Mutational analysis of a minibinder against an MbcA/ParS/Xre antitoxin family protein

Target, a bacterial MbcA/ParS/Xre antitoxin family protein, possibly a single domain of it: AFPLETDRKAYELAIMFIRLFRSLDAIVGGDASVASAWFRHHNTALDARPVDAVQSIAGLTHVIDYLDARRAPL

Starting binder, 73 residues: MKKKYSEEEQVKKLAKILKKYIGKKLNGEEFDIDDEDIEEFVNLFPENKEAAKIILIALLSDPELFKKFLKEI

The two are predicted to dock like this:
Amino acid sequence: AFPLETDRKAYELAIMFIRLFRSLDAIVGGDASVASAWFRHHNTALDARPVDAVQSIAGLTHVIDYLDARRAPL
Amino acid sequence: MKKKYSEEEQVKKLAKILKKYIGKKLNGEEFDIDDEDIEEFVNLFPENKEAAKIILIALLSDPELFKKFLKEI
């Protein structure tokens, strides 16, 4: 078995979290109720609730890309 | 005057908190996120602490999610 480098994995997850948070907050403008509602309700473009989607690599990446795309057009 | 962390500082502080829970996830240990760690975490994002909390809980709540993720990276 290979020793896992927990520091590297923690840093990678931290970066993804910050990207997710920044992209979401840029859209909701600091409104916690809007953020909560968005995160917990089914999103047709994601075909999932964002809260569920972020629990896999593919889903988390999809959510980040989705939010970044919405920031850019606005 | 409000304290804001640079992105580099946010990454470092968040990684420190996450490292604790990543180890537990990889070992298959059941855990609840300590209230103290939640407070420290949300204080990194003063502009929307509730959104940060929701995301943190979502990322850490599924016993299978980051086990597979962490093995892939």

The site was largely helical. Target residues A10, L13, A14, F17, I18 and F21 formed a hydrophobic stripe, with D7, R8 and K9 at one end and R22 and D25 at the other. Beside it lay target F39, V51, V54, Q55 and I57. Binder helix 1 ran along the stripe, the loop before helix 3 covered target F21, helix 3 crossed target F39, and helix 4 reached target L13, Q55 and I57.

All structures and binding outcomes here were predicted computationally, and none was measured in an assay. Each variant was built from and compared with the template, the best design up to that point, initially the starting binder. Mutated positions always refer to the binder.

Variant 1, L to K at position 26 and F to M at position 66, was predicted to be deleterious. Neither residue at position 26 held a stable target contact, and methionine rested on target L13 as phenylalanine had. The mutated sites thus explained little, although binder F45 lost contact with target F17.

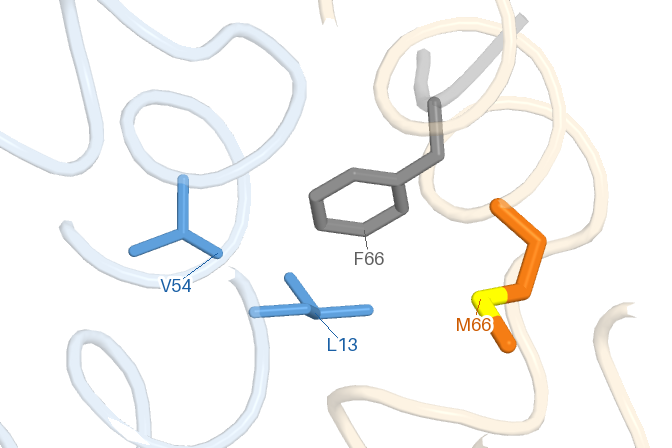
F to M at position 66 near target L13 and V54, with the old side chain gray, the new one orange and target residues blue. Here and below, any dashes link polar atoms that lie close in one sampled model; some don't hold up in repeat predictions, and the text doesn't count them.

Variant 2 combined N to F at position 48 with I to L at position 73, and computed binding stayed about level. The new ring in the loop traded a hydrogen bond to target D25 for packing on F21, L24, D25 and A35. The terminal leucine reached target I57 but lost a backbone hydrogen bond to R8. Gains and losses may have cancelled, and the template was kept.

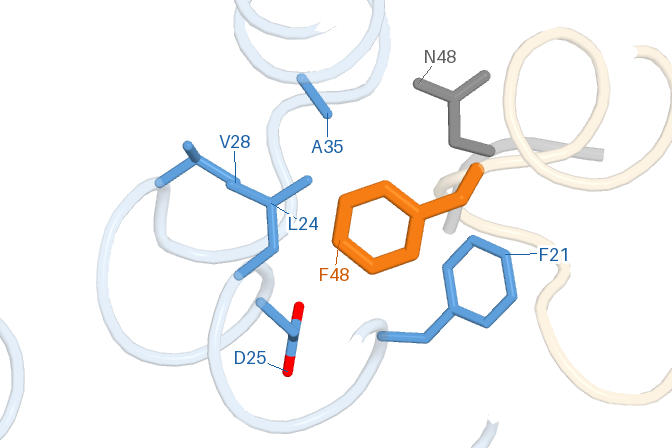
N to F at position 48 near target F21, L24 and D25, with the old binder overlaid on the new pose.

With K to F at position 19 and E to D at position 72, variant 3 had lower computed binding. Phenylalanine still touched target T6 and D7 but could not replace the lysine's salt bridge to D7, and the shorter aspartate no longer held target I57. Either loss could have mattered.

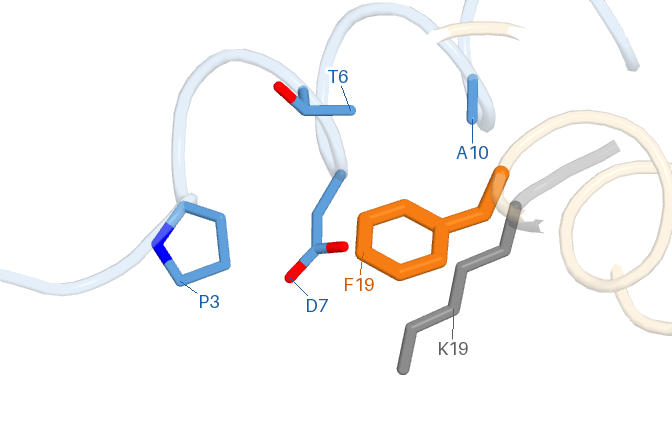
K to F at position 19 beside target T6 and D7.

Variant 4 carried K to E at position 12 and F to Y at position 41, and was predicted to be deleterious. Position 12 still only grazed target Y11, and the ring in helix 2 stayed on target F17. These contacts offered no clear cause, though a hydroxyl may suit that nonpolar surface poorly.

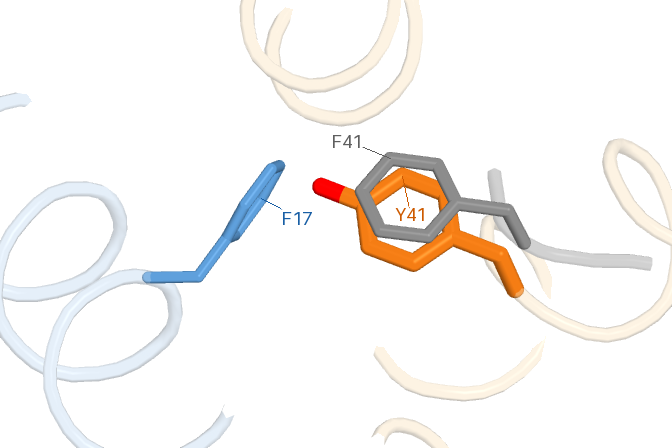
F to Y at position 41 beside target F17.

In variant 5, E to D at position 47 and I to N at position 73 sent computed binding down. Glutamate had lain unfavorably near target D25 but had also packed on F21, whereas aspartate merely brushed G30. Asparagine gave up the terminal packing on target K9 and the backbone hydrogen bond to R8.

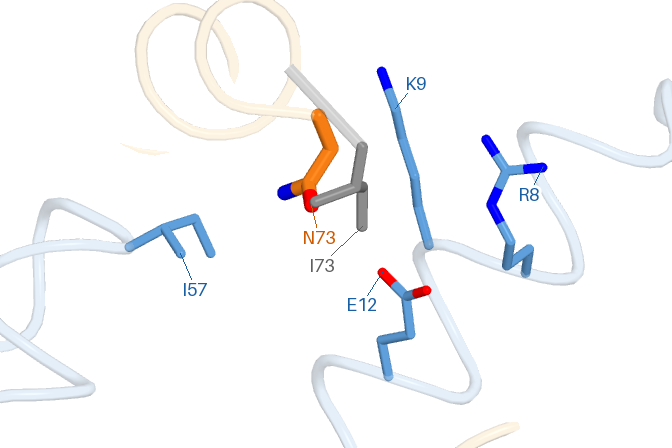
I to N at position 73 near target R8, K9 and E12.

Variant 6, I to D at position 54 and F to Y at position 69, was predicted to be deleterious. Isoleucine had covered target S36 and F39, and phenylalanine target L13, M16 and I57. Their replacements made only glancing contacts, suggesting that one or both patches preferred nonpolar partners.

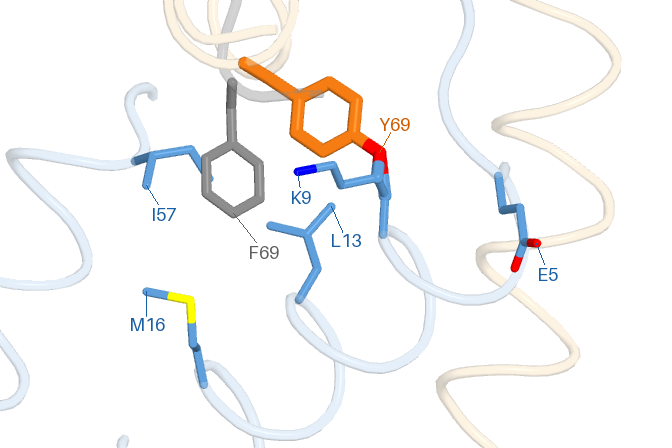
F to Y at position 69 near target L13, M16 and I57.

Variant 7 paired N to Q at position 48 with F to L at position 69 and was predicted to be neutral, so it was not adopted. Glutamine preserved the hydrogen bond to target D25. Leucine, unlike tyrosine, stayed against target L13 and I57, implying that position 69 needed hydrophobicity more than a ring.

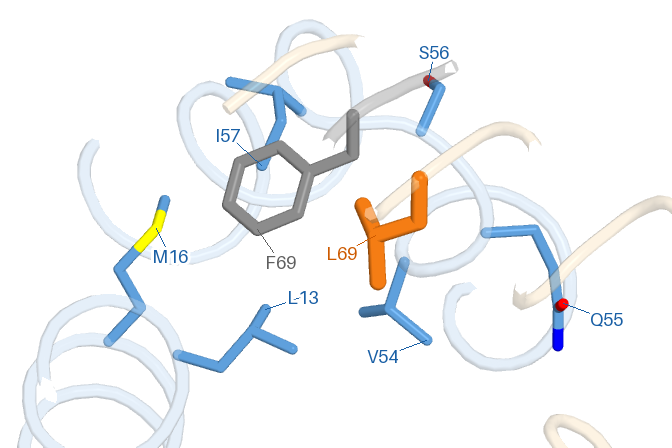
F to L at position 69 near target L13, Q55 and I57.

For variant 8, F to L at position 45 and A to F at position 52, computed binding went down sharply. The binder could not be placed reliably, leaving its new contacts unknown. Binder F45 had spanned target F17, I18 and F21, and binder A52 also sat against F21, so lost aromatic packing and crowding were both plausible causes.

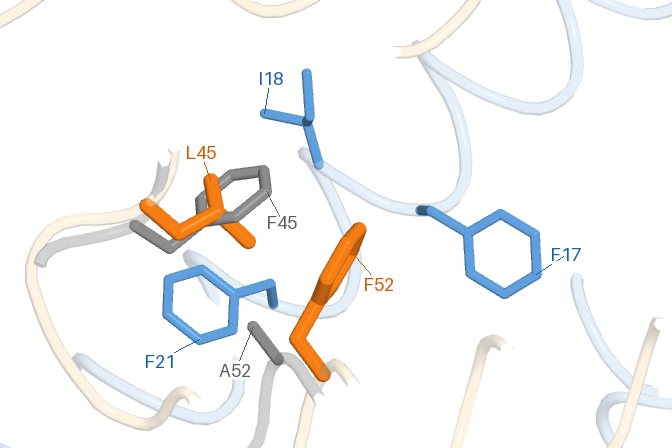
F to L at position 45 and A to F at position 52, with target F17, I18 and F21.

Variant 9, A to Y at position 15 and S to T at position 61, lowered computed binding. Tyrosine added target D7 to the alanine's contacts with A10 and Y11, but threonine lost the serine's hydrogen bond to target Q55. That loss, or the added bulk under helix 1, may have been responsible.

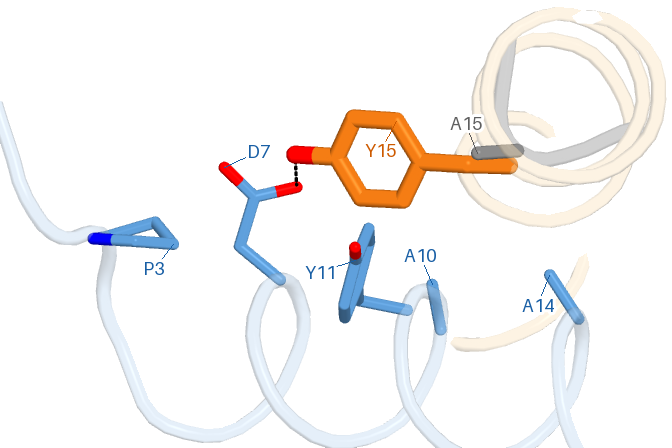
A to Y at position 15 near target D7, A10 and Y11.

Variant 10 introduced A to Y at position 58 and F to V at position 66, a pair predicted to be strongly deleterious. Tyrosine formed a hydrogen bond to target R40 but lost the alanine's packing on F39 and backbone bond to Q55, while valine fell short of target L13. The large ring may have unseated helix 3.

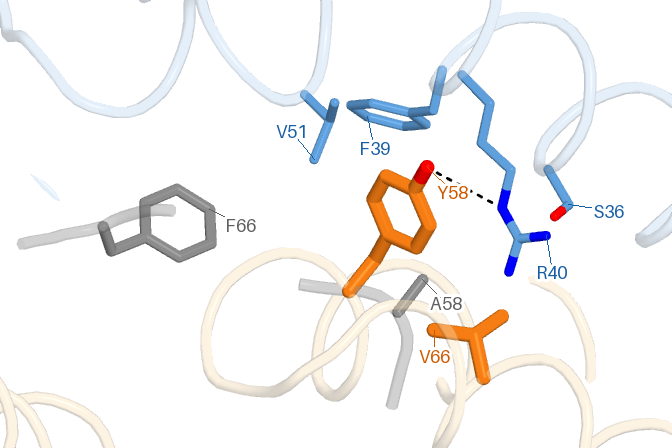
A to Y at position 58 and F to V at position 66 near target F39, R40 and V51, with the old binder overlaid on the new pose.

In variant 11, F to S at position 66 and L to Y at position 70 left computed binding roughly unchanged, and the template stood. Serine lost target L13, while position 70 exchanged a backbone hydrogen bond to target K9 for packing on F39, R40 and V51. Helix 4 appeared to have shifted, perhaps letting one ring compensate for another.

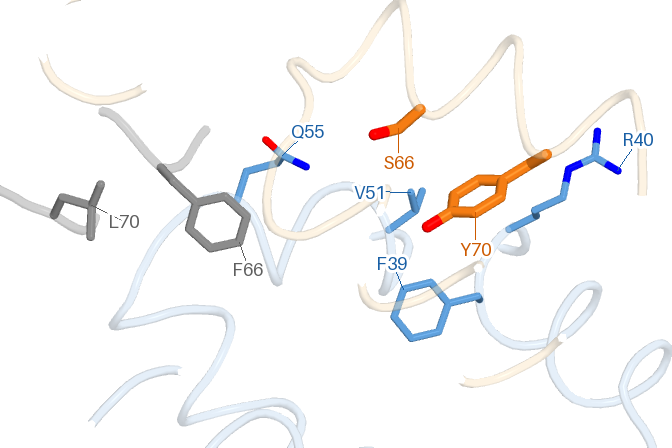
L to Y at position 70 and F to S at position 66 near target F39, R40 and V51, with the old binder overlaid on the new pose.

Variant 12, A to H at position 58 and L to T at position 70, was predicted to be strongly deleterious. No reliable binding arrangement emerged. As in variant 10, a ring had replaced the alanine facing target F39 and V51, suggesting limited room, although neither mutation at position 58 was tested alone.

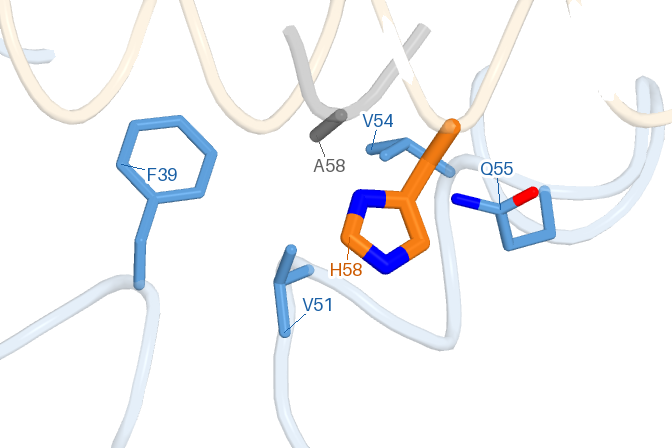
A to H at position 58 near target F39, V51 and Q55.

With L to Y at position 18 and L to W at position 65, computed binding went down in variant 13. Tyrosine retained target L13 and A14, and tryptophan kept target Q55 while adding L13 and a hydrogen bond to the V54 backbone. These contacts did not account for the decline.

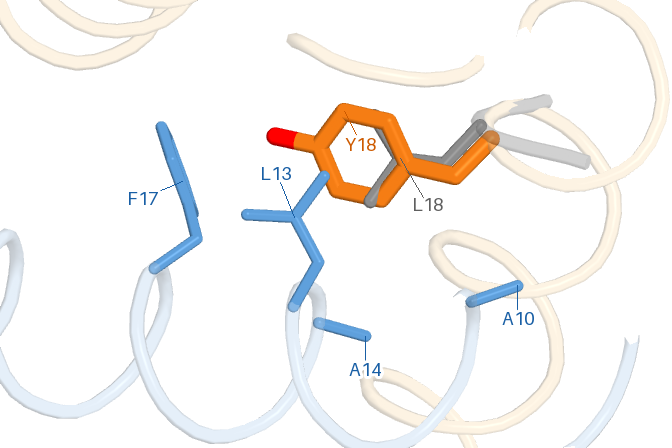
L to Y at position 18 beside target L13 and A14.

Variant 14 joined F to L at position 45 with L to R at position 59, and computed binding fell steeply. The binder's placement was uncertain. Both original residues had lain on target F17, so shrinking one and charging the other probably disrupted the hydrophobic center of the interface.

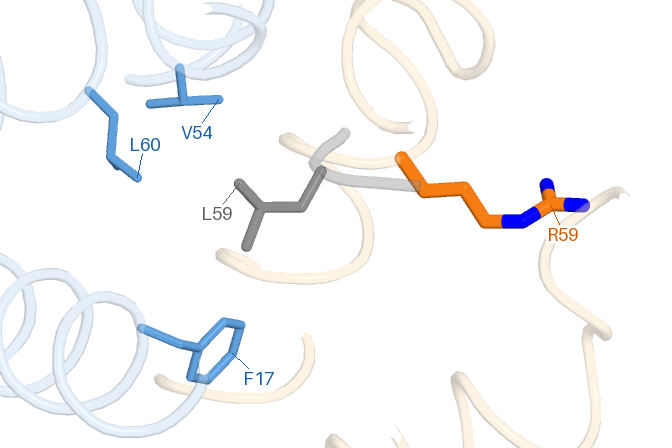
L to R at position 59 near target F17, V54 and L60, with the variant overlaid on the template's pose.

Variant 15, L to Y at position 18 and K to Q at position 71, was predicted to be deleterious. Tyrosine added contacts with target A10 and F17, and position 71 lost only a marginal contact with target K9. Together with variant 13, this suggested that a bulky, partly polar ring suited the stripe less well than leucine.

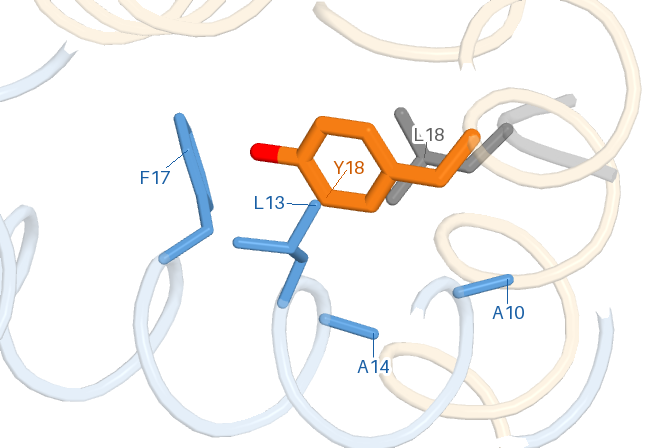
L to Y at position 18 among target A10, L13, A14 and F17.

In variant 16, L to Q at position 18 and I to P at position 54 were predicted to be strongly deleterious. The complex could not be modelled with confidence. Glutamine may have been too polar for target L13 and A14, and proline may have distorted helix 3 where it met target S36 and F39.

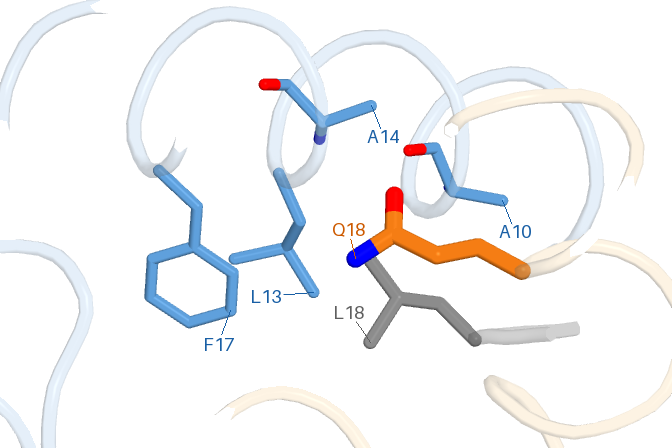
L to Q at position 18 near target L13, A14 and F17.

Variant 17 carried A to S at position 52 and L to N at position 65, and computed binding went up. Serine remained against target F21, while asparagine replaced packing on target Q55 with a hydrogen bond to its backbone. Helix 1 also gained contacts with target A10, I18 and R22, although binder E47, N48 and E50 each shed some packing. The new bond may have anchored helix 4, but the two mutations were not separated. This variant became the template.

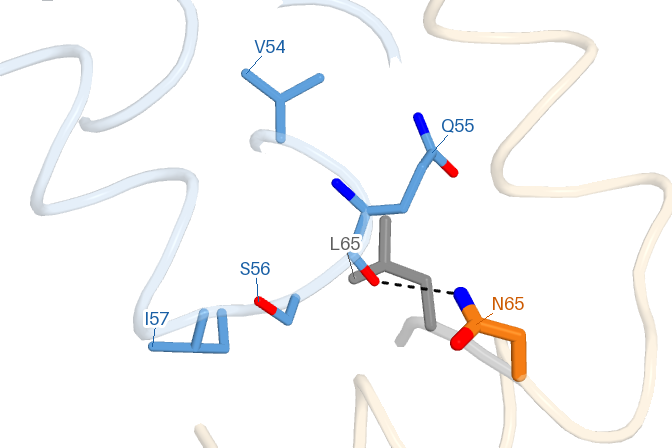
L to N at position 65 near target V54, Q55 and S56.

Variant 18 added N to F at position 48 and I to L at position 73 to that template and was predicted to be beneficial, so both were kept. Phenylalanine again gave up the hydrogen bond to target D25, but now reached V28 as well as F21, L24, D25 and A35. Position 73 retained its backbone hydrogen bonds to target R8 and K9. These differences may explain why a pair that was neutral in variant 2 helped here.

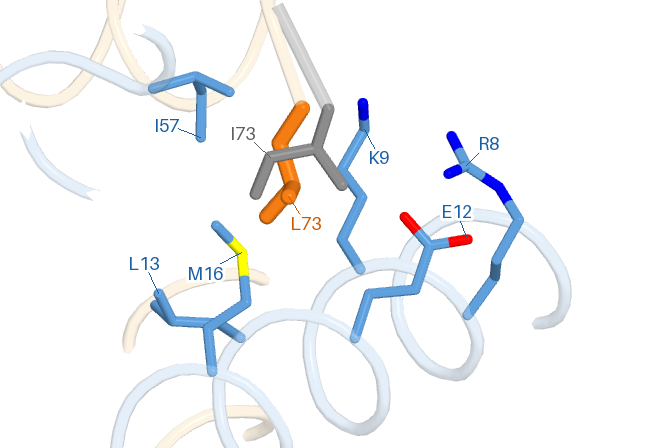
I to L at position 73 near target R8, K9 and I57.

The best design overall was variant 18, which differed from the start by F48, S52, N65 and L73. Its computed binding was far better than that of the starting binder, and its interface was predicted with confidence.

Final binder: MKKKYSEEEQVKKLAKILKKYIGKKLNGEEFDIDDEDIEEFVNLFPEFKEASKIILIALLSDPENFKKFLKEL

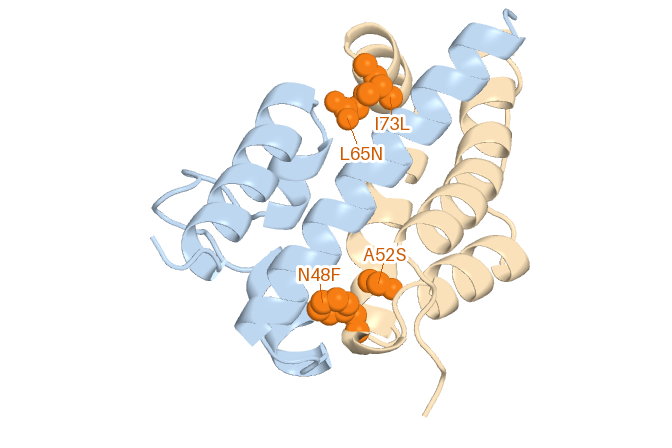
The final complex, with the target pale blue, the binder pale orange and side chains that differ from the start as orange spheres.

Since every variant carried paired mutations, preferences at single positions remain inferences. The predictions favored a binder that covered the target's hydrophobic stripe and neighboring F39 with nonpolar side chains at positions 11, 14, 18, 41, 45, 54 and 55, with phenylalanine or leucine at position 69. They favored small residues at positions 15, 52 and 58 and, at the edges, a lysine at position 19 for target D7 and an asparagine at position 65 for the backbone of target Q55. Phenylalanine at position 48 with leucine at position 73 was favored only once binder S52 and N65 were present. The predictions argued against charged or polar groups at positions 18, 41, 54, 59 and 69, a smaller residue at position 45, rings at positions 52 and 58, and proline at position 54 in helix 3.